The target is the ATPase component of an ABC-type phosphate transport system from Actinomycetota.

Target sequence: MSEPLFAFEDVTLVRDGRPILDHVTLDIPTGGITAVTGPSGSGKSTLLRCCNLLEVPTSGRILYCGTPLTGFGSLDPLTLRRQVAMVFQRPTVFAGTAFDNLRAADGSLDEDAATALLSEVGLEASYLDREADTLSGGESQRLCLARALATQPDVLLADEVTSALDEDATGVLEELAHRLVAPEAQGGRDLSVLWVSHDPAQVQRIADRSILIDAGTVTA

Starting nanobody, numbered sequentially rather than by an antibody scheme: DVQLVESGGGLVQPGGSLRLSCVASGFTLSDYEVGWVRQAPGKGLEWVSDILPGDITVYADSVKGRFAISRDNAKNTLYLQMNRLKPEDTAVYYCARHSWAYIYGTPAGIDIAGQGTQVTVSS

All structures and outcomes below come from computation, and none has been measured experimentally.

## Mutant 1: G105M

Binder Gly105 has no side chain and only grazes target Leu78. In the presence of G105M, predicted binding appears enhanced. The methionine rests against Leu78, and binder Ile56 gains contact with target Leu53. Covering more nonpolar surface probably helps, at least among the present neighbors. This mutant becomes the incumbent, the design on which further substitutions are made.

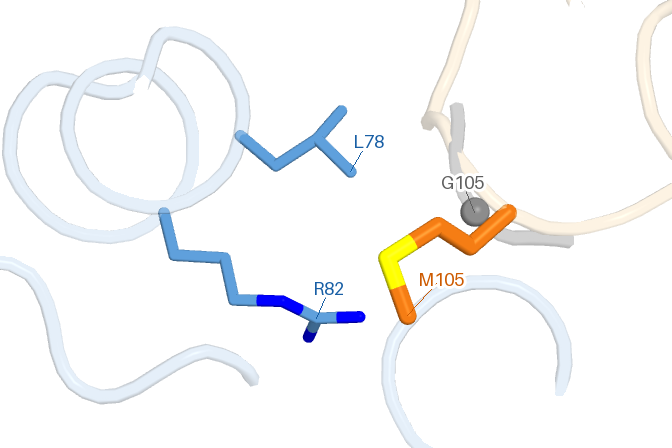
G105M beside target Leu78 and Arg82, with the old residue gray, the new one orange and target residues blue. The close-ups each come from a single predicted structure, whose polar contacts are dashed; a bond that most other predictions lack is treated as absent in the text.

## Mutant 2: G54Y

Binder Gly54 lies at the edge of target Val56. Swapping in G54Y is predicted to leave the nanobody a much weaker binder. The mutant cannot be placed reliably on the target. There may be no room for an aromatic ring, or the loop may need a backbone shape that glycine adopts easily.

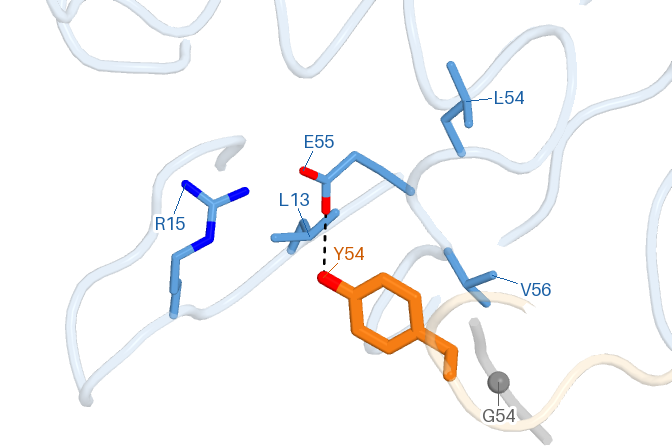
G54Y with target Leu13, Arg15, Leu54, Glu55 and Val56.

## Mutant 3: W100E+Y104L

In the incumbent, Trp100 lies against target Phe88, while Tyr104 just brushes target Arg82. The way I read the prediction, W100E+Y104L is a gain for binding. Glu100 forms a salt bridge with target Arg49, and Leu104 settles against target Leu78 and Arg81, although binder Leu52 loses its hold on Arg81. Charge pairing and a better aliphatic fit are both plausible causes, and we cannot separate them. Both substitutions join G105M in the incumbent.

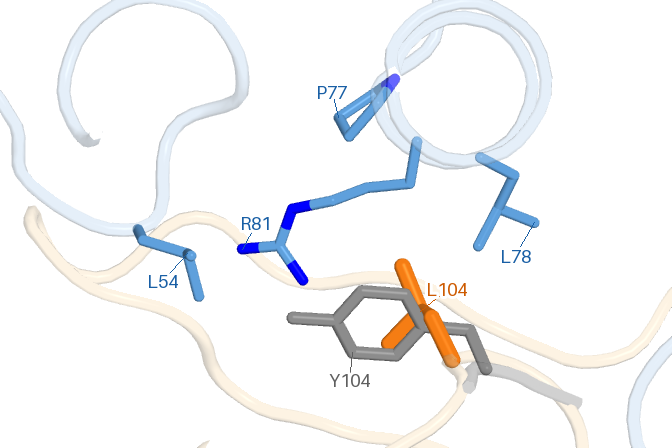
Y104L with target Leu54, Pro77, Leu78 and Arg81.

## Mutant 4: E33M+A108V

Binder Glu33 makes a salt bridge with target Arg81, and binder Ala108 sits against target Phe94. The prediction flags E33M+A108V for a possible large loss of affinity. No dependable binding arrangement emerges. Methionine cannot pair with a positive charge and valine needs more space than alanine, so either could contribute.

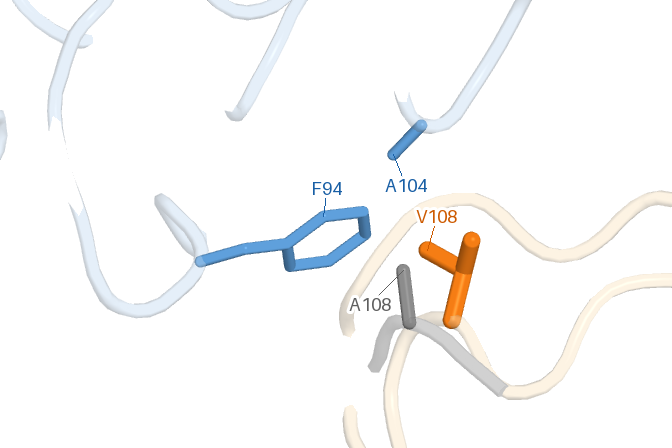
A108V near target Phe94 and Ala104, with the mutant superimposed on the incumbent's pose.

## Mutant 5: I56V

Binder Ile56 spans target Leu53 and Pro77. With I56V applied, binding is expected to be reduced. Valine keeps the Pro77 contact but loses Leu53. Being one carbon smaller, it probably covers less of this nonpolar patch.

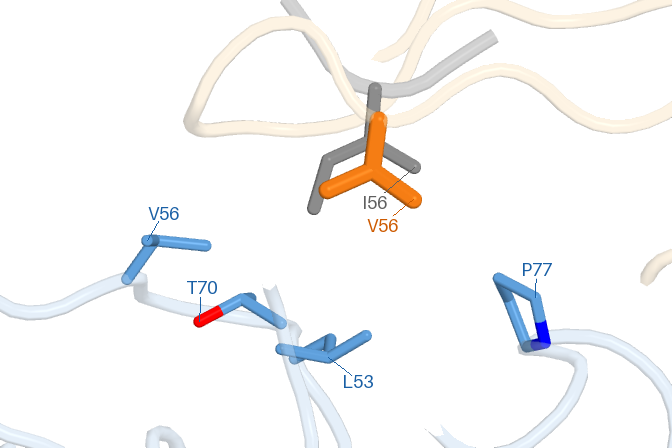
I56V with target Leu53, Val56, Thr70 and Pro77.

## Mutant 6: V58T

Binder Val58 rests on target Pro77 and Leu78. The modeled complex suggests that V58T loosens binding relative to the incumbent. Threonine keeps both partners, so the contacts alone do not explain the loss. It has nearly the shape of valine, but its hydroxyl may be costly to strip of water beside nonpolar residues.

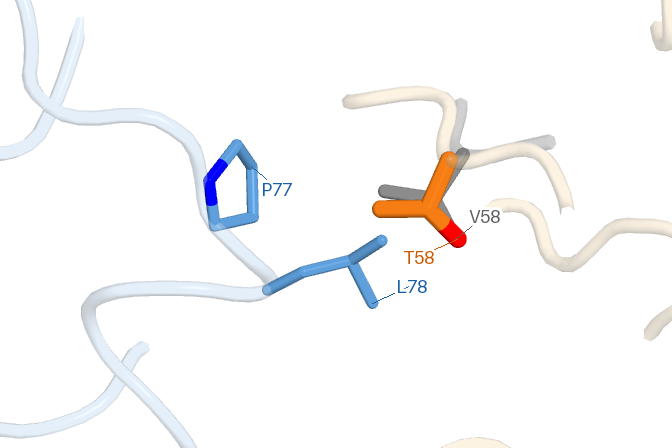
V58T with target Pro77 and Leu78.

## Mutant 7: A108V

Binder Ala108, whose methyl group meets target Phe94, now changes on its own. In the presence of A108V, predicted binding appears diminished. Valine reaches both Phe94 and target Ala104, but the added contact may reflect crowding. The loss is milder than with E33M+A108V, which suggests that E33M carries a cost of its own in that pair.

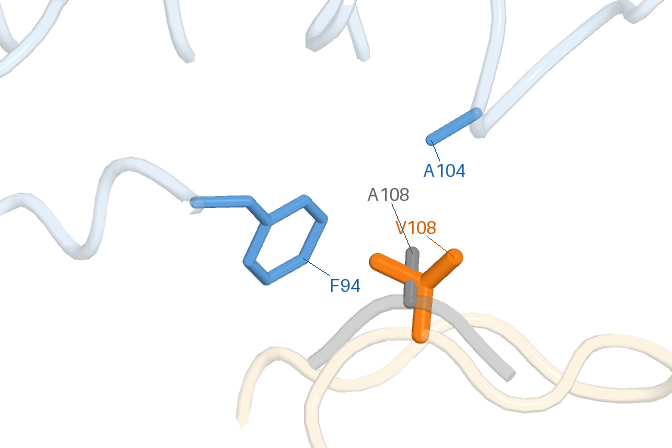
A108V with target Phe94 and Ala104.

## Mutant 8: G109L

Binder Gly109 makes only glancing contact with target Phe94. Swapping in G109L is expected to give a far weaker binder. Leucine does engage Phe94, but other contacts rearrange: binder Ile56 trades target Pro77 for target Val56, and binder Leu52 meets target Arg81. Making room for the side chain may disturb the fit elsewhere.

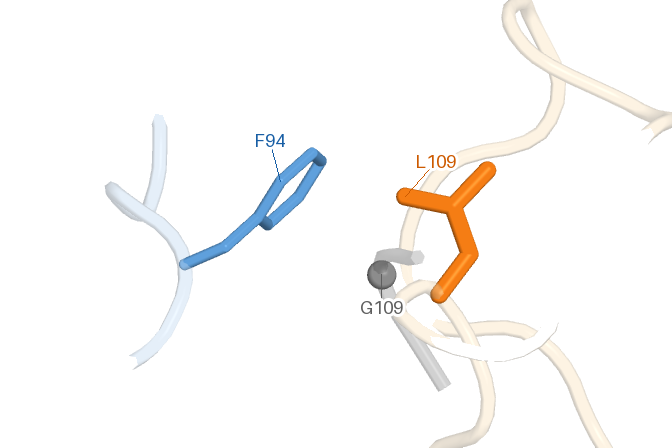
G109L with target Phe94.

## Mutant 9: E33Q+T106L

Binder Glu33 pairs with target Arg81, while binder Thr106 scarcely reaches target Ala104. As I see the model, E33Q+T106L is a large loss for binding. Gln33 holds Arg81 by a hydrogen bond in place of the salt bridge, and Leu106 finds no lasting partner. Binder Leu52 gains Arg81, but binder Pro53 loses target Val56, and binder Ile103 loses target Phe94 and Arg147. The missing charge is a reasonable suspect, though T106L could equally unsettle the loop carrying Ile103.

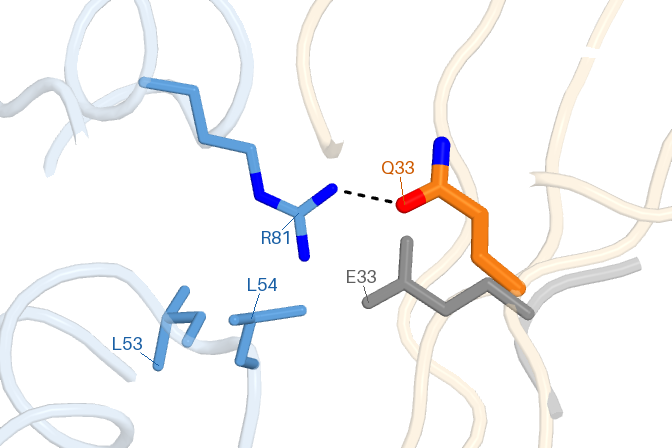
E33Q with target Leu53, Leu54 and Arg81.

## Mutant 10: A101L

Binder Ala101 nestles against target Phe88 and Thr92. The computed result flags A101L for a possible affinity loss. Leucine keeps Phe88 but exchanges Thr92 for target Leu54. Binder Leu52 gains target Arg81, while binder Ile103 leaves target Ala105. The larger side chain probably nudges its own loop out of place.

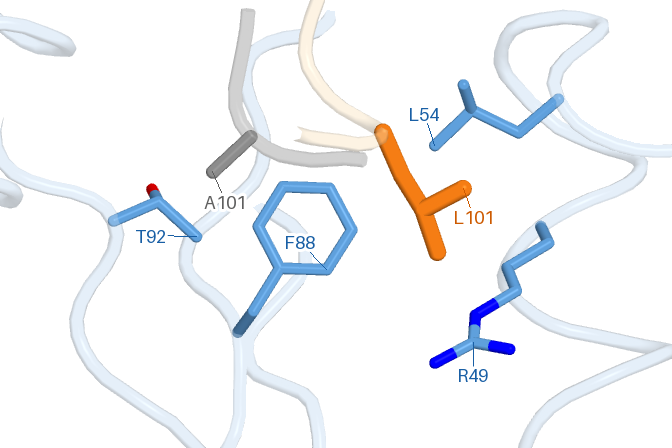
A101L with target Arg49, Leu54, Phe88 and Thr92.

## Mutant 11: L52D+E100D

Binder Leu52 skims target Pro77 and Arg81, and binder Glu100 forms the salt bridge to target Arg49. With L52D+E100D applied, predicted binding is sharply reduced. The placement of this mutant is too uncertain to assign contacts. Asp100 may be too short to pair well with Arg49, or Asp52 may put a charge where a nonpolar group fits better.

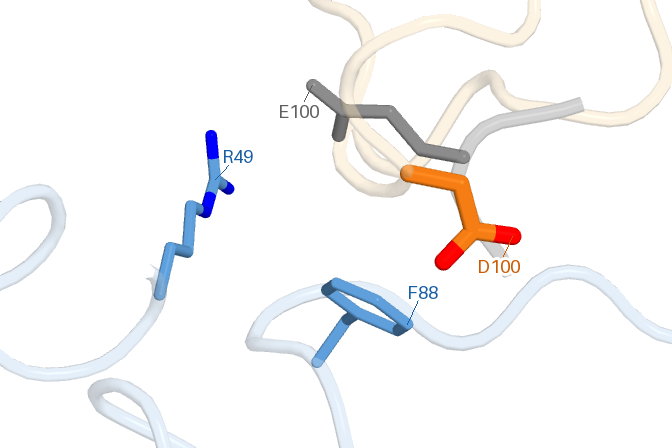
E100D with target Arg49 and Phe88.

## Mutant 12: A101M

We return to binder Ala101, against target Phe88 and Thr92. The modeled complex suggests that A101M loosens binding compared with the incumbent. Methionine retains both partners, yet binder Ile103 loses target Phe94. Leucine and methionine at position 101 each cost Ile103 a contact, so a small residue here probably lets Ile103 seat properly.

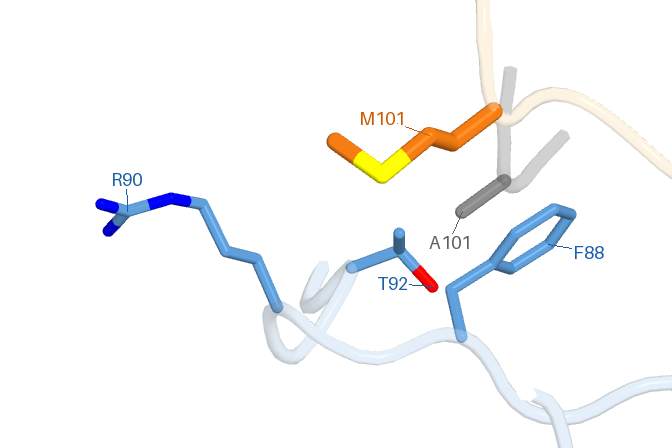
A101M with target Phe88, Arg90 and Thr92.

## Mutant 13: G109P

Binder Gly109 sits at the fringe of target Phe94. In the presence of G109P, modeled binding appears greatly diminished. Proline contacts Phe94, but the nanobody shifts. Its Ile103 leaves target Phe94 and Ala105, its Met105 leaves target Leu78, and its Asp31 approaches the like charge of target Asp16. New contacts from binder Leu52 to target Leu53 and binder Ile56 to target Val56 apparently do not compensate. Since leucine also fares badly here, the loop likely needs the small size or backbone freedom of glycine.

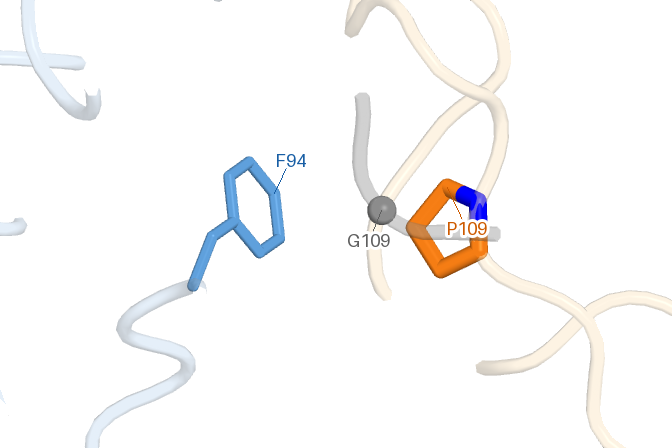
G109P with target Phe94.

## Mutant 14: M105G

Binder Met105 lies against target Leu78, and this substitution restores the starting residue. Swapping in M105G is predicted to leave the nanobody a much stronger binder. Gly105 only brushes Leu78, but binder Ala101 gains target Phe94 and binder Leu104 gains target Pro77. Meanwhile, binder Ile56 and Val58 release target Pro77 and Leu78, respectively.

Compare mutant 1, where methionine is favored alongside Trp100 and Tyr104. With Glu100 and Leu104 present, the preference reverses. Perhaps Leu104 now covers Leu78 itself, and glycine lets the loop settle more closely. This mutant becomes the incumbent.

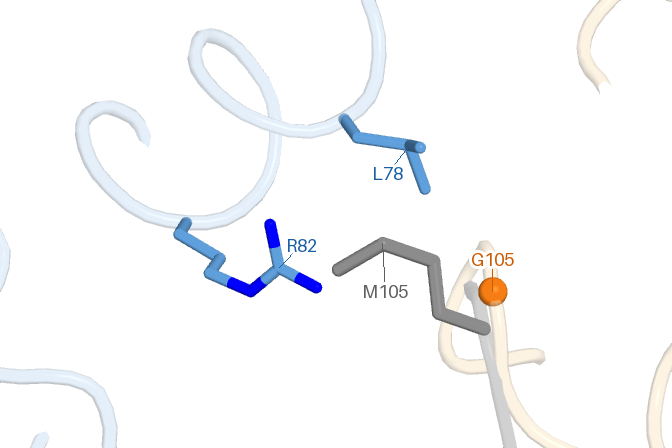
M105G with target Leu78 and Arg82.

## Mutant 15: E33L+L104W

Binder Glu33 pairs with target Arg81, and binder Leu104 covers target Pro77, Leu78 and Arg81. To my eye, the prediction makes E33L+L104W a loss for binding. Leu33 gives up the salt bridge and merely grazes target Leu54, while Trp104 keeps the partners of Leu104 and adds target Leu53. Binder Leu52 and Ala108 gain target Pro77 and Ala104, respectively, and binder Pro53 moves from target Val56 to Leu54. The added nonpolar contact may not repay the lost charge pair, though the bulk of tryptophan could also be responsible.

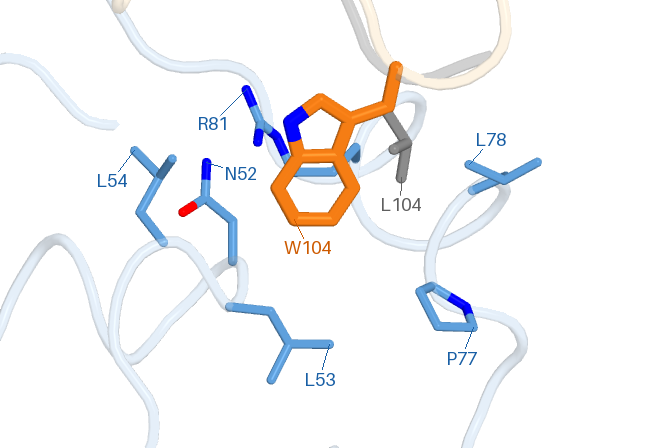
L104W with target Asn52, Leu53, Leu54, Pro77, Leu78 and Arg81.

## Mutant 16: P53M+I56L

Binder Pro53 rests on target Val56, and binder Ile56 on target Leu53. The prediction flags P53M+I56L as possibly neutral for affinity. Both new side chains touch the surface around those target residues only lightly. Binder Leu52 and Val58 pick up target Pro77 and Leu78, respectively, and binder Ala101 trades target Phe94 for Phe88. Gains and losses may cancel, and the incumbent stays.

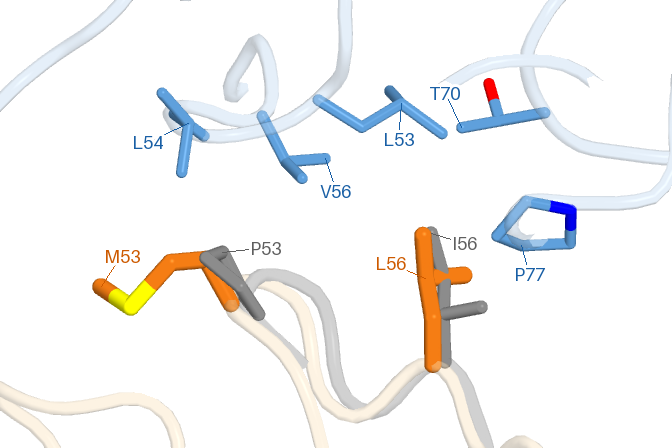
P53M+I56L with target Leu53, Leu54, Val56, Thr70 and Pro77.

## Mutant 17: L52I

Binder Leu52 has only marginal contact with target Pro77 and Arg81. With L52I applied, binding is expected to be roughly maintained. Isoleucine sits more fully against Pro77, and binder Pro53 gains target Leu54. The position seems to accept either aliphatic isomer, and the substitution is not carried forward.

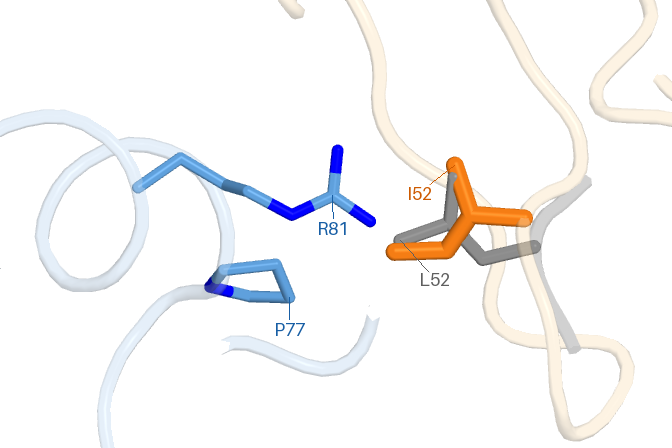
L52I with target Pro77 and Arg81.

## What this target wants from a binder

The best design is mutant 14, which differs from the start by W100E+Y104L. Its interface is modeled with confidence, and its predicted binding is far better than that of the starting nanobody.

Final sequence: DVQLVESGGGLVQPGGSLRLSCVASGFTLSDYEVGWVRQAPGKGLEWVSDILPGDITVYADSVKGRFAISRDNAKNTLYLQMNRLKPEDTAVYYCARHSEAYILGTPAGIDIAGQGTQVTVSS

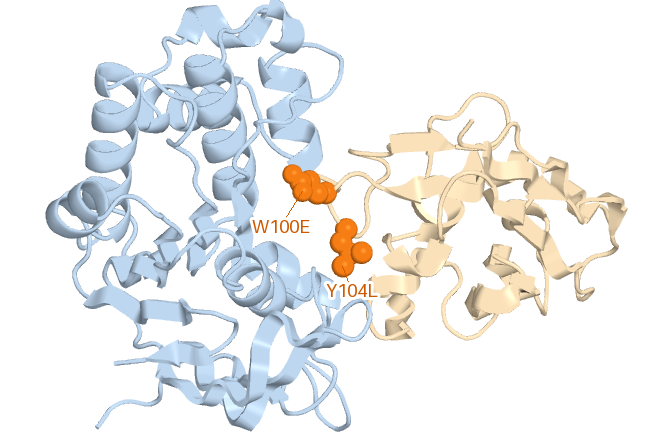
The final complex, with the target pale blue, the binder pale orange and the side chains changed by W100E+Y104L as orange spheres.

The predictions favor acidic side chains facing the target's arginines: binder Glu33 with Arg81, and binder Glu100 with Arg49, where it also lies against target Phe88. They also favor nonpolar cover for target Pro77 and Leu78, shared among binder Trp47, Val58 and Leu104. Positions 33, 100 and 104 change only in pairs of substitutions, so their individual contributions remain inferences.

Binder Pro53 and Ile56 extend the nonpolar surface to target Val56 and Leu53. Binder Ile103, never itself substituted, covers target Phe94, Ala104 and Ala105. Around it, the models prefer small binder residues: Ala101, Ala108, Gly109 and, once Glu100 and Leu104 are present, Gly105.

On the binder, the predictions argue against enlarging Gly54, Ala101, Ala108 or Gly109, shortening Ile56, or making Val58 polar. Every mutant lacking the charge at position 33 is also disfavored. Positions 52, 53 and 56 tolerate some nonpolar exchanges without predicted gain. Overall, the models favor paired charges and a close nonpolar fit over added bulk, with each side chain judged among its current neighbors.